Designing a nanobody against a Novosphingobium plasmid stabilization protein

The target is a plasmid stabilization protein from Novosphingobium, or possibly one domain of it. Its site is mostly helical, with neighbouring strands, and mixes hydrophobic side chains with charged ones, many of them acidic.

Target sequence: MTFRIERADAARDDLLQIWETIAVEDEATADRQVQRIAEAMTVLADHPRIGPSRDDLRLGLRAFLRTPYLIFYDVDDDSRVVRIVRVIDARRDLEAEFGS

Starting nanobody (VHH) sequence: QVQLVESGGGLVQAGGSLRLSCAASGSTLSSYTMGWYRQAPGKQRELVATIYRRGRPEYADSVKGRFTISRDNAKNTVYLQMNSLKPEDTAVYYCRHVELIGFSIRYYWGQGTQVTVSS

This is the structural model for those sequences.
Amino acid sequence: MTFRIERADAARDDLLQIWETIAVEDEATADRQVQRIAEAMTVLADHPRIGPSRDDLRLGLRAFLRTPYLIFYDVDDDSRVVRIVRVIDARRDLEAEFGS
Amino acid sequence: QVQLVESGGGLVQAGGSLRLSCAASGSTLSSYTMGWYRQAPGKQRELVATIYRRGRPEYADSVKGRFTISRDNAKNTVYLQMNSLKPEDTAVYYCRHVELIGFSIRYYWGQGTQVTVSS
């Protein structure tokens, strides 16, 4: 039974920023990277808990690596939704991205 | 449905200026990467300028210092200010926007506006 994928506004902005960063040099490469990230989300729809817990960053948060990006998400069992929260380059300071 | 309408083209003498406009309906331009492309007769369509949601605009080498891309969010319009025009700038100019639909990048094109630079 496949979960439904939803995308937070911040994740949309993250994906567009990823596209823009690469597109300065090559738009076709930028398109392919965004597509690869989107294809990885299919795995999360089928296996919502495949990504390790990242409660250290935010309670209920999980992360799924699609090198070089981390797909951050949470799972709502009641509605059967995987919510993509952020998509962040794994080389960045993750506490800065989620810190308060 | 996003629709793009270019305007501001015309005939101008070399050394002159034109300002092209790309008005959008059906969406807010500040949420998208926008660009201007041009196609001269017998040539492939080429990038002229891109304005991103964030960061500095990018320009083709052939137009750097002469052309400026800008955005007016209140009018939902992207502009191309073209100064010091040369005969080789003669082309049909197209506005393009880039958006994310679901998880896919999609490109939308305007119909184009003719720019003719005479010597």
């Amino acid at each position: 039974m496949t979960f439904r994928i939803e995308r937070a506004d911040a994740a949309r902005d993250d994906l567009l920023q990823i596209w823009e960063t690469i597109a300065v040099e090559d738009e076709a490469t930028a398109d392919r990277q965004v597509q690869r990230i989107a294809e990885a989300m299919t795995v999360l729809a089928d296996h919502p808990r495949i990504g390790p817990s990242r409660d250290d960053l935010r309670l209920g948060l999980r992360a799924f690596l699609r090198t070089p990006y981390l797909i951050f998400y949470d799972v709502d069992d009641d509605s059967r939704v995987v919510r993509i929260v952020r998509v962040i380059d794994a080389r960045r300071d993750l506490e800065a991205e989620f810190g308060s | 449905q996003v629709q793009l309408v270019e305007s501001g083209g015309g005939l101008v003498q070399a050394g002159g200026s034109l300002r092209l406009s790309c008005a959008a309906s059906g969406s807010t331009l500040s949420s998208y990467t926008m660009g201007w492309y041009r196609q001269a007769p017998g040539k492939q369509r080429e990038l002229v300028a891109t304005i991103y949601r964030r960061g500095r605009p990018e320009y083709a080498d052939s137009v750097k210092g002469r052309f400026t891309i800008s955005r007016d969010n209140a009018k939902n319009t992207v502009y191309l200010q073209m100064n010091s025009l040369k005969p080789e700038d003669t082309a049909v100019y197209y506005c393009r926007h880039v958006e994310l639909i679901g998880f896919s990048i999609r490109y939308y094109w305007g119909q184009g506006t003719q720019v003719t630079v005479s010597s």

Numbering is sequential along each chain, not by an antibody scheme. All structures, and all gains, losses and ties in binding, are computed rather than measured. Each mutant is built on and compared with the current lead, initially the starting design. Changed residues always belong to the binder, and the residues they touch to the target.

The first mutant changes Ser31 to Lys in CDR1, where the serine only grazes target Arg12 and Leu16. The predicted verdict is inconsequential, and the lead stays. The lysine merely brushes Arg12, which suggests it adds little to the interface.

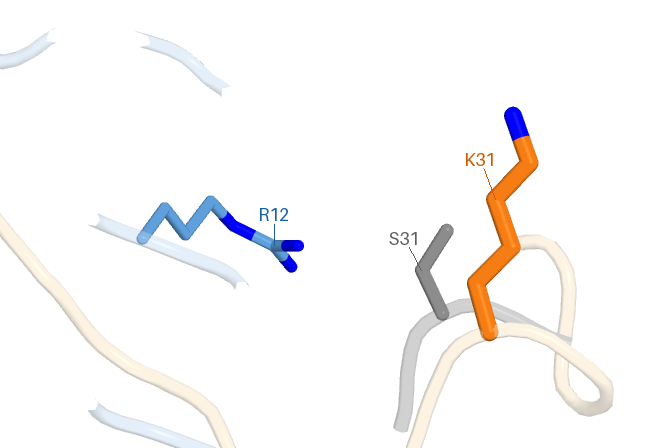
Ser31 to Lys beside target Arg12, with the old side chain gray, the new one orange and the target blue. Here and below, any dashes link polar atoms that lie close in one sampled model; the text counts only contacts that most of the models share.

Tyr107 to Trp replaces a CDR3 tyrosine that lies against target Trp19 and Asp31 and hydrogen bonds to the latter. Bearing this change, the binder is predicted to bind less strongly, so Tyr107 stays. The tryptophan keeps the Asp31 contacts but trades Trp19 for Glu27, probably a poorer packing partner for an aromatic ring.

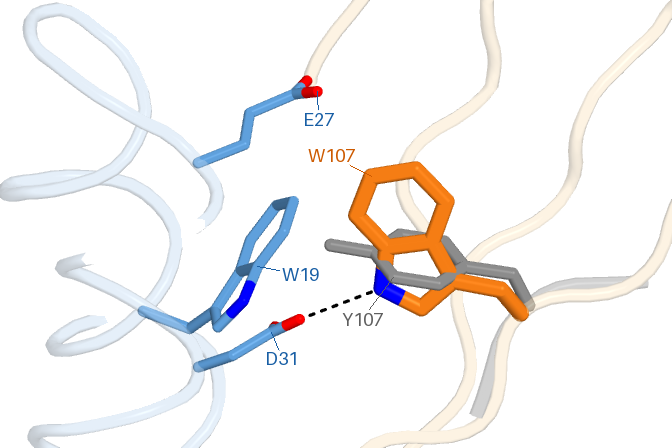
Tyr107 to Trp with target Trp19, Glu27 and Asp31.

Ser31 to Arg comes with Leu100 to Ile. The serine is peripheral, while the CDR3 leucine rests on target Arg12, Leu15 and Leu16. The modelled grip neither tightens nor loosens, and neither change is kept. Ile100 has the same partners. Arg31 forms a salt bridge with Asp13 but sits near Arg12, so attraction and repulsion may cancel.

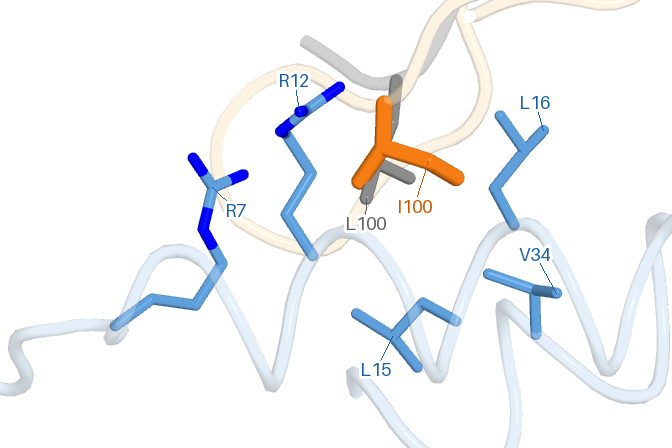
Leu100 to Ile among target Arg12, Leu15 and Leu16.

Arg54 to Leu and Tyr107 to Phe alter residues that hydrogen bond to target Gln17 and Asp31, respectively. The computed verdict is strongly detrimental, and the lead stands. The mutant cannot be placed reliably on the target. Neither new side chain can hydrogen bond, a plausible cause, though their effects cannot be separated.

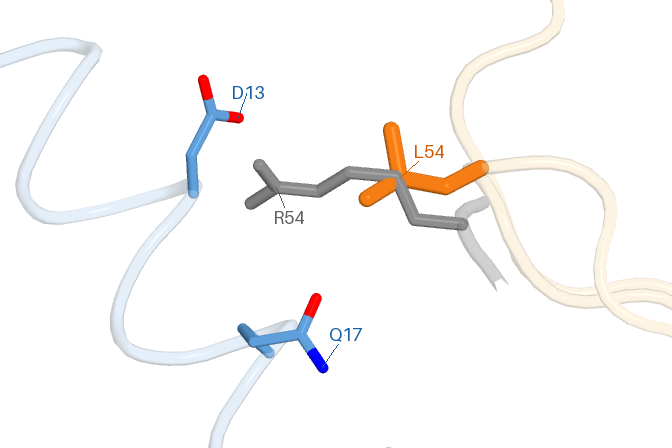
Arg54 to Leu, laid onto the earlier design's pose, near target Asp13 and Gln17.

The next mutant combines Tyr32 to Val, Leu100 to Ile and Ile101 to Val. Tyr32 skims target Arg12, Leu100 sits on Arg12, Leu15 and Leu16, and Ile101 has no lasting contact. With these changes the binder is expected to bind more strongly, and it becomes the current lead. Ile100 keeps the leucine's partners, Val32 grazes Leu16 and Val101 grazes Arg7. Binder Phe103 also reaches target Ile84, but it does so in both earlier neutral mutants too, so the contacts do not explain the gain.

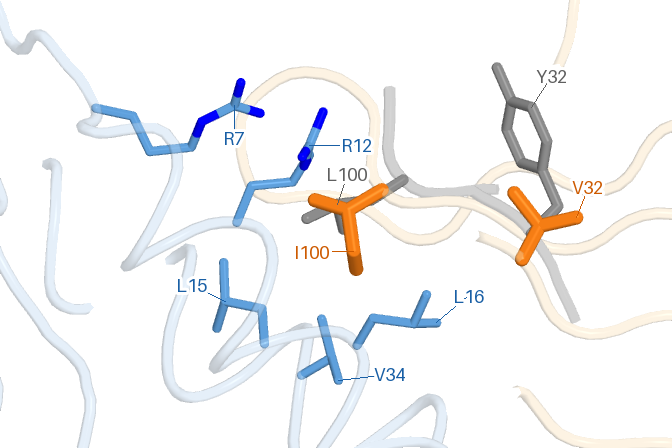
Leu100 to Ile and Tyr32 to Val with target Arg7, Arg12, Leu15 and Leu16.

Tyr52 to Lys, Ile100 to Trp and Ile105 to Tyr span the site. Tyr52 in CDR2 covers target Glu20 and Val24, Ile100 the patch around Leu15, and Ile105 in CDR3 Trp19 and Val34. The predicted grip loosens sharply, and the mutant is dropped. No dependable pose emerges, perhaps because large rings crowd the space between CDR3 and the helices.

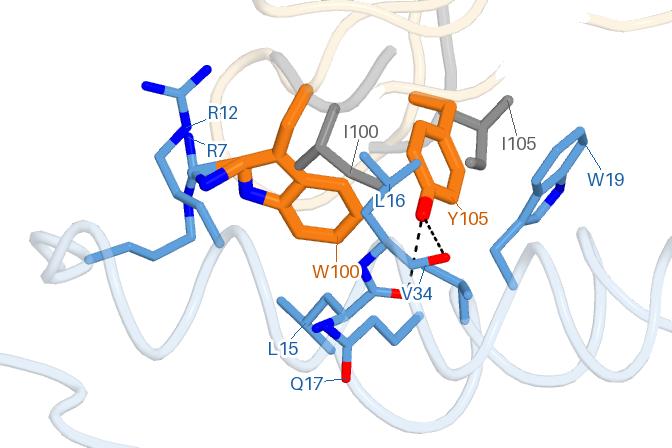
Ile100 to Trp and Ile105 to Tyr with target Arg12, Leu15, Leu16, Trp19 and Val34.

Another mutant carries Tyr52 to Glu, Gly102 to Gln and Ile105 to Glu. The glycine backbone hydrogen bonds to target Arg7, and the other two pack as just described. The set is predicted to be highly detrimental and is discarded. Its position on the target is uncertain, but the glutamates would likely replace hydrophobic packing with negative charge near an already acidic surface.

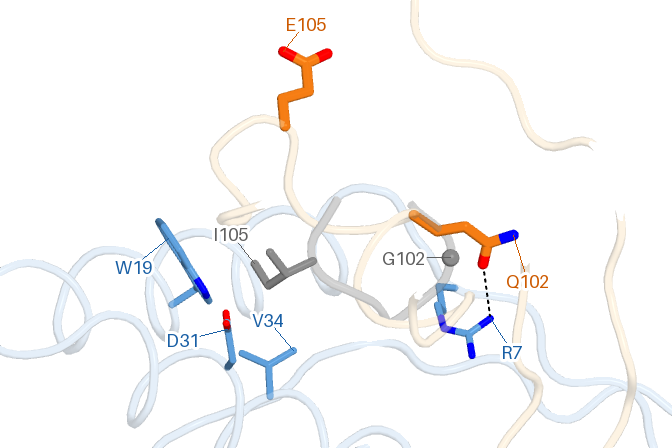
Gly102 to Gln and Ile105 to Glu with target Arg7, Trp19, Asp31 and Val34.

Ile100 to Leu restores the original residue on the target's Leu15 patch, while Gly102 to Glu adds a side chain at the backbone link to Arg7. Carrying both, the binder is modelled to bind less strongly, and the lead is unchanged. Both positions keep their contacts, but binder Phe103 loses touch with target Leu15 and Ile84. The loop may seat that ring less well without a flexible glycine, although the reversion could also contribute.

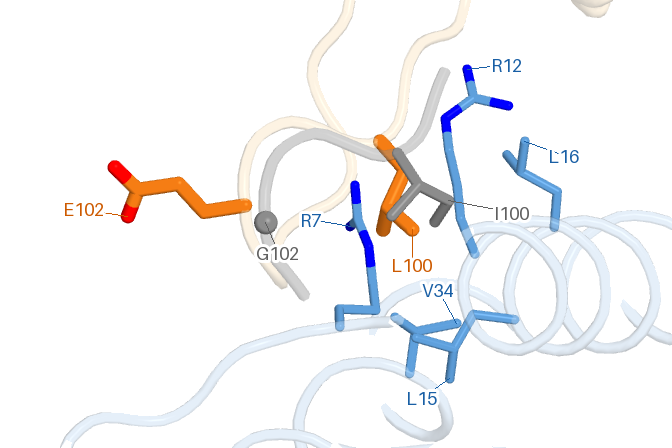
Ile100 to Leu and Gly102 to Glu with target Arg7, Arg12, Leu15 and Leu16.

Thr33 to Phe, Thr50 to His and Tyr107 to Lys come together. Thr33 touches target Trp19 and hydrogen bonds to Glu20, Thr50 grazes Glu27, and Tyr107 spans Trp19 and Asp31. The computed grip is about the same, so the lead stays. Lys107 forms salt bridges with Glu27 and Asp31, Phe33 keeps Trp19 without the Glu20 bond, and His50 has no stable partner. Losses elsewhere, including the bond from binder Tyr37 to Glu27, may offset the new bridges.

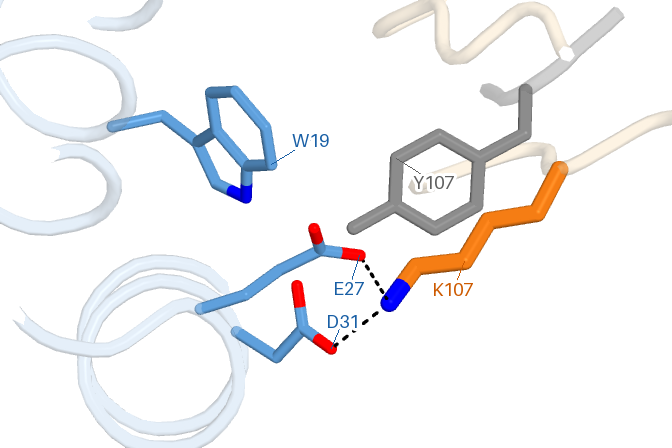
Tyr107 to Lys with target Trp19, Glu27 and Asp31.

Thr33 to Leu revisits the contact with target Trp19 and Glu20, alongside Val101 to Glu at the fringe of Arg7. The predicted verdict is detrimental, and neither is kept. Leu33 touches both partners but cannot hydrogen bond to Glu20, and Glu101 gains no salt bridge with Arg7. An uncompensated loss of that hydrogen bond is one possible cause.

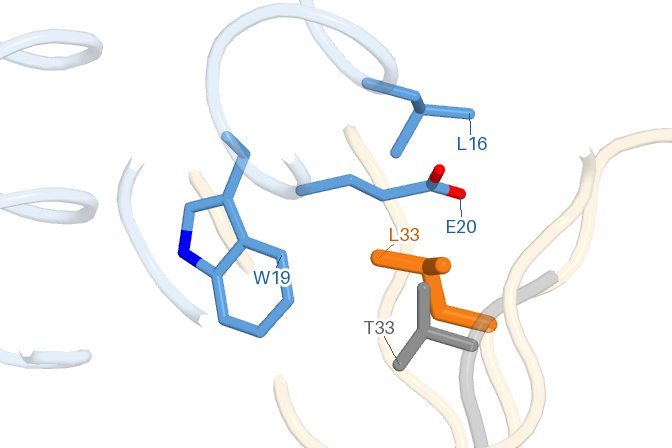
Thr33 to Leu with target Leu16, Trp19 and Glu20.

Ile105 to Val removes one carbon from the side chain lying against target Trp19 and Val34. Bearing this change, the binder is predicted to bind more strongly, and it becomes the current lead. Valine has the same partners, so the contacts alone give no reason; the smaller branched group may simply fit more comfortably.

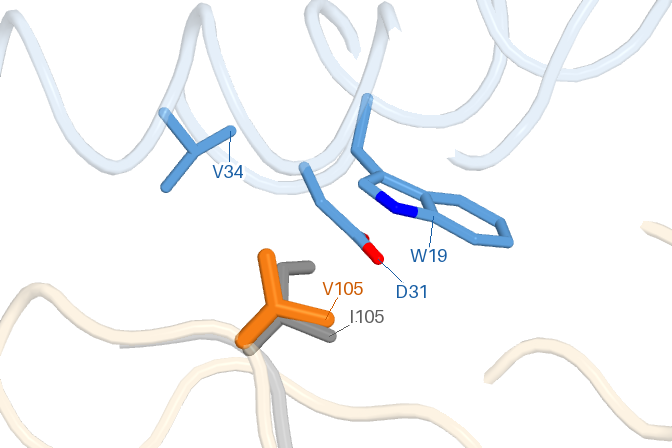
Ile105 to Val with target Trp19, Asp31 and Val34.

Val105 to Met puts a longer, unbranched chain at that same contact with target Trp19 and Val34. The modelled grip loosens greatly, and Val105 stays. Methionine still touches both. Taken with the isoleucine result, this suggests a tight space where size and shape matter beyond being hydrophobic.

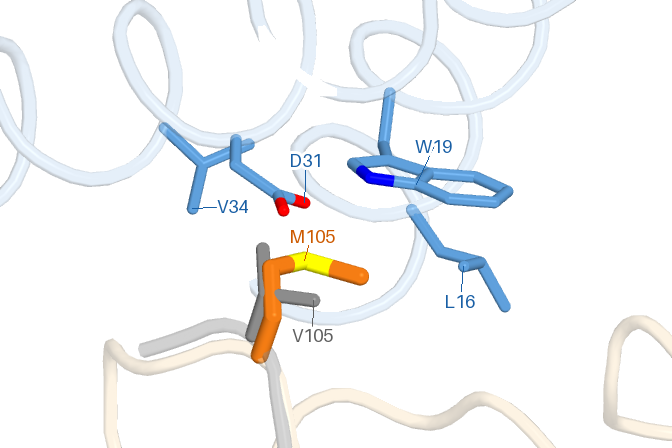
Val105 to Met with target Leu16, Trp19, Asp31 and Val34.

Tyr52 to His and Val98 to Ala shrink the ring on target Glu20 and Val24 and a CDR3 residue on Trp19. The pair is computed to be severely detrimental and is not kept. His52 retains only Glu20, Ala98 still meets Trp19, and binder Arg53 loses its Leu16 packing and Glu20 salt bridge. Thinner hydrophobic cover may be responsible.

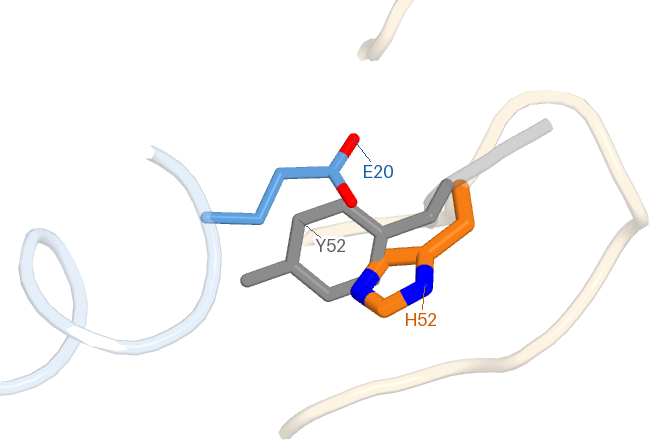
Tyr52 to His beside target Glu20, with the old binder laid onto the new pose.

Val98 to Trp, Phe103 to Ile and Val105 to Ile all fall in CDR3. Both valines touch target Trp19, and Phe103 nestles among Ile5, Arg7, Ala38, Met41 and Ile84. So changed, the binder is expected to bind far less strongly, and the lead holds. The pose shifts: Trp98 spreads over Leu16, Trp19 and Val34, Ile105 moves off Trp19, and Ile103 leaves the pocket for a backbone bond to Gln35. Added bulk at 98 and the missing ring could each displace the loop.

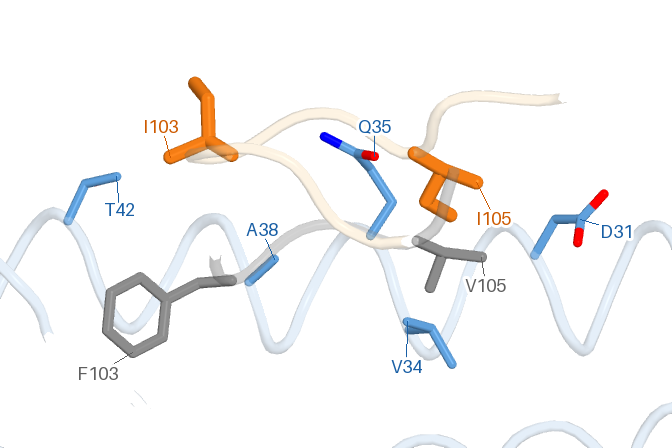
Phe103 to Ile and Val105 to Ile near target Asp31, Val34, Gln35 and Ala38, with the old binder laid onto the new pose.

Ser31 to Lys returns with Arg53 to Ser. In the current lead Ser31 grazes target Leu16, while Arg53 in CDR2 lies along Leu16 and Glu20, hydrogen bonds to Gln17, and holds Glu20 by a salt bridge and a backbone bond. The predicted grip tightens, and this mutant becomes the current lead. Ser53 bonds to Glu20 through both backbone and side chain, and Lys31 forms a salt bridge with Asp13 despite nearby Arg12. Since Lys31 alone is neutral in the starting design, the gain may come from Ser53 or from the pairing, which could ease crowding of positive charges.

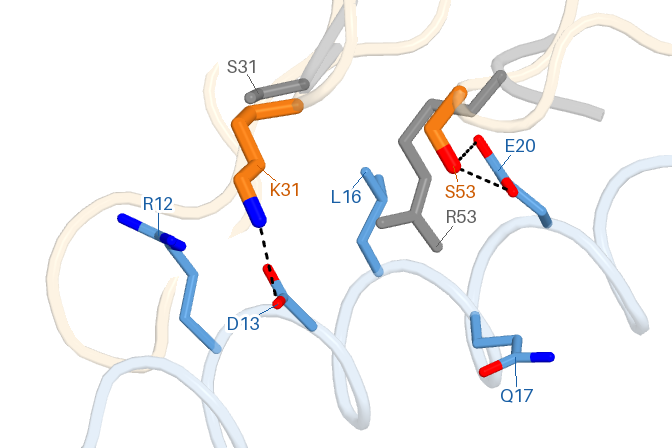
Arg53 to Ser and Ser31 to Lys with target Arg12, Asp13, Leu16, Gln17 and Glu20.

Ile100 to Trp and Phe103 to Tyr enlarge the residues on the target's Leu15 patch and in its Met41 pocket. The modelled verdict is strongly detrimental, and both are dropped. In a shifted pose, Trp100 adds Arg7 and Val34, but Tyr103 keeps only Arg7 and Ala38, and binder Lys31 and Thr33 lose Asp13 and Trp19, respectively. The extra bulk, or a hydroxyl in a largely nonpolar pocket, probably unseats the binder.

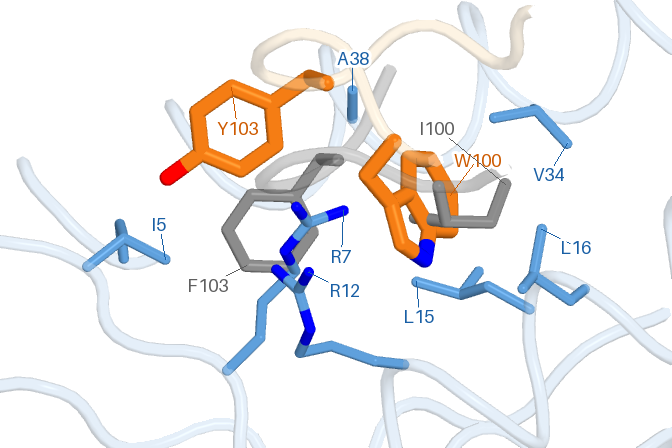
Phe103 to Tyr and Ile100 to Trp with target Ile5, Arg7, Leu15, Val34 and Ala38.

Phe103 to Gln changes only the occupant of that target pocket. With glutamine there, the binder is predicted to bind less strongly, so Phe103 stays. Gln103 hydrogen bonds to Arg7 and touches Ala38 but misses Ile5, Met41 and Ile84, and binder Gly102 loses its bond to Arg7. A polar contact appears not to repay the loss of a buried ring.

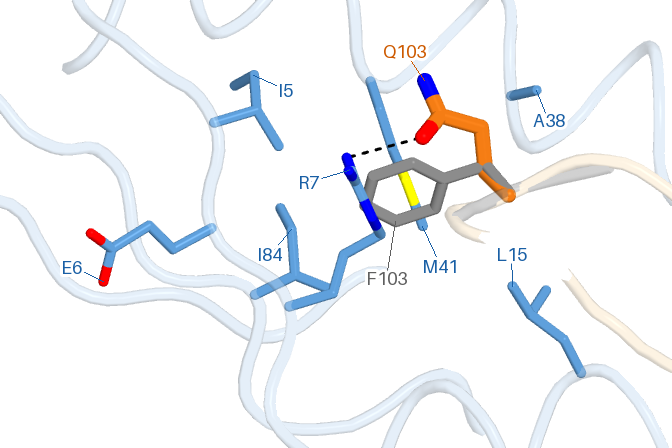
Phe103 to Gln with target Ile5, Arg7, Ala38, Met41 and Ile84.

Tyr52 to Arg, Ser53 to Phe and Phe103 to Thr replace the CDR2 pair on target Glu20 along with the pocket residue. The computed grip loosens, and the lead remains. The binder shifts, with Arg52 bridging to Asp13 and Glu20, Phe53 lying on Asp9, Arg12, Asp13 and Leu16, and Thr103 on Ala38 and Glu39. These contacts seem not to make up for the vacated pocket and other lost interactions.

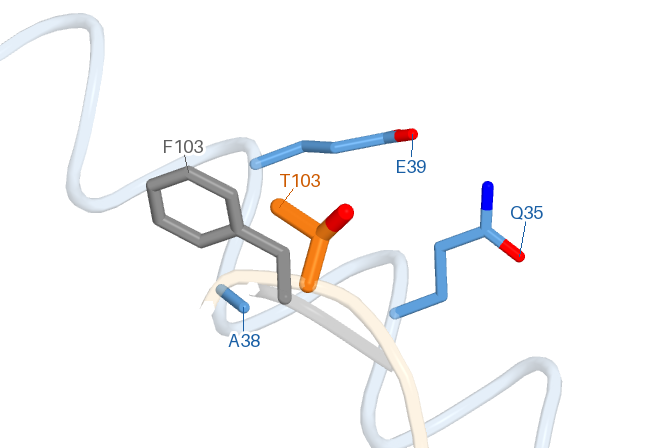
Phe103 to Thr near target Gln35, Ala38 and Glu39, with the old binder laid onto the new pose.

Ser53 to Thr, Arg54 to Lys and Arg106 to Ala come next. Ser53 bonds to target Glu20, Arg54 bonds to Gln17, and Arg106 has no consistent partner. The predicted verdict is inconsequential, and the lead is retained. Thr53 keeps the Glu20 bonds, Lys54 only brushes Gln17 and Glu20, and Ala106 stays clear. The preserved hydroxyl may explain the tolerance, and the Gln17 bond looks dispensable here.

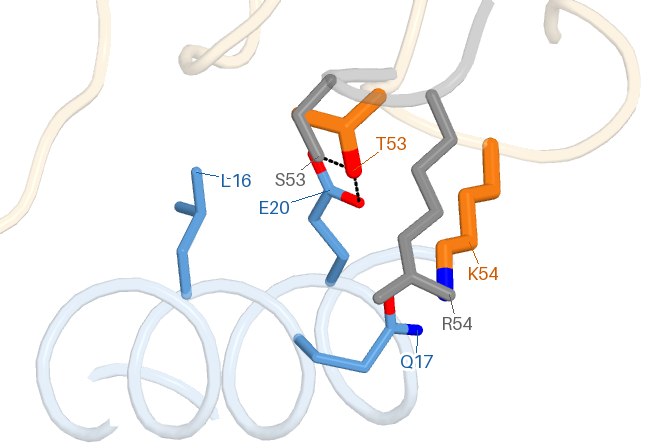
Ser53 to Thr and Arg54 to Lys with target Leu16, Gln17 and Glu20.

The best design overall carries Ser31 to Lys, Tyr32 to Val, Arg53 to Ser, Leu100 to Ile, Ile101 to Val and Ile105 to Val. It is predicted to bind far better than the start, with a confidently modelled interface.

Final sequence: QVQLVESGGGLVQAGGSLRLSCAASGSTLSKVTMGWYRQAPGKQRELVATIYSRGRPEYADSVKGRFTISRDNAKNTVYLQMNSLKPEDTAVYYCRHVEIVGFSVRYYWGQGTQVTVSS

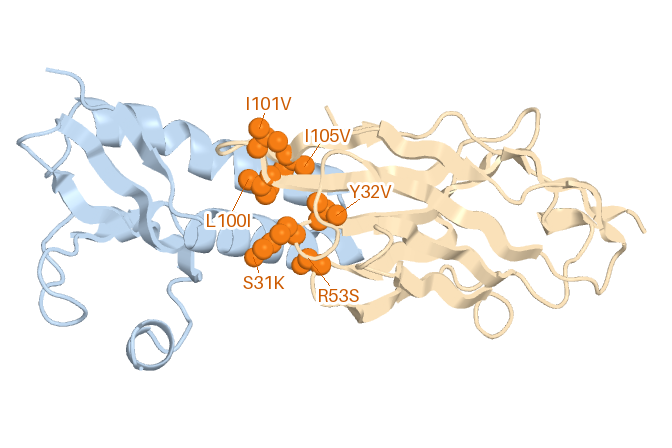
The whole final complex, with the target pale blue, the binder pale orange and side chains that differ from the start as orange spheres.

The predictions favor a closely fitted hydrophobic CDR3. Binder Phe103 fills the pocket formed by target Ile5, Arg7, Ala38, Met41 and Ile84, with Gly102 beside it bonding to Arg7. Compact aliphatic residues suit the helices: binder Val98 on target Trp19, Ile100 on Arg12, Leu15 and Leu16, and Val105 on Trp19 and Val34. The evidence is cleanest at 103 and 105, where single changes isolate the effect.

Around that core, they favor partners for the target's acids: binder Lys31 for Asp13 when paired with Ser53, small hydroxyl side chains at 33 and 53 for Glu20, Tyr37 and Arg96 for Glu27, and Tyr107 for Asp31, with Tyr52 covering Glu20 and Val24. They disfavor a longer chain at binder position 105, a polar replacement for Phe103 and tryptophan at 107. On the weaker evidence of combined changes, they also argue against large rings at 98 or 100, replacing Tyr52 or Gly102, and adding glutamates to the binding loops.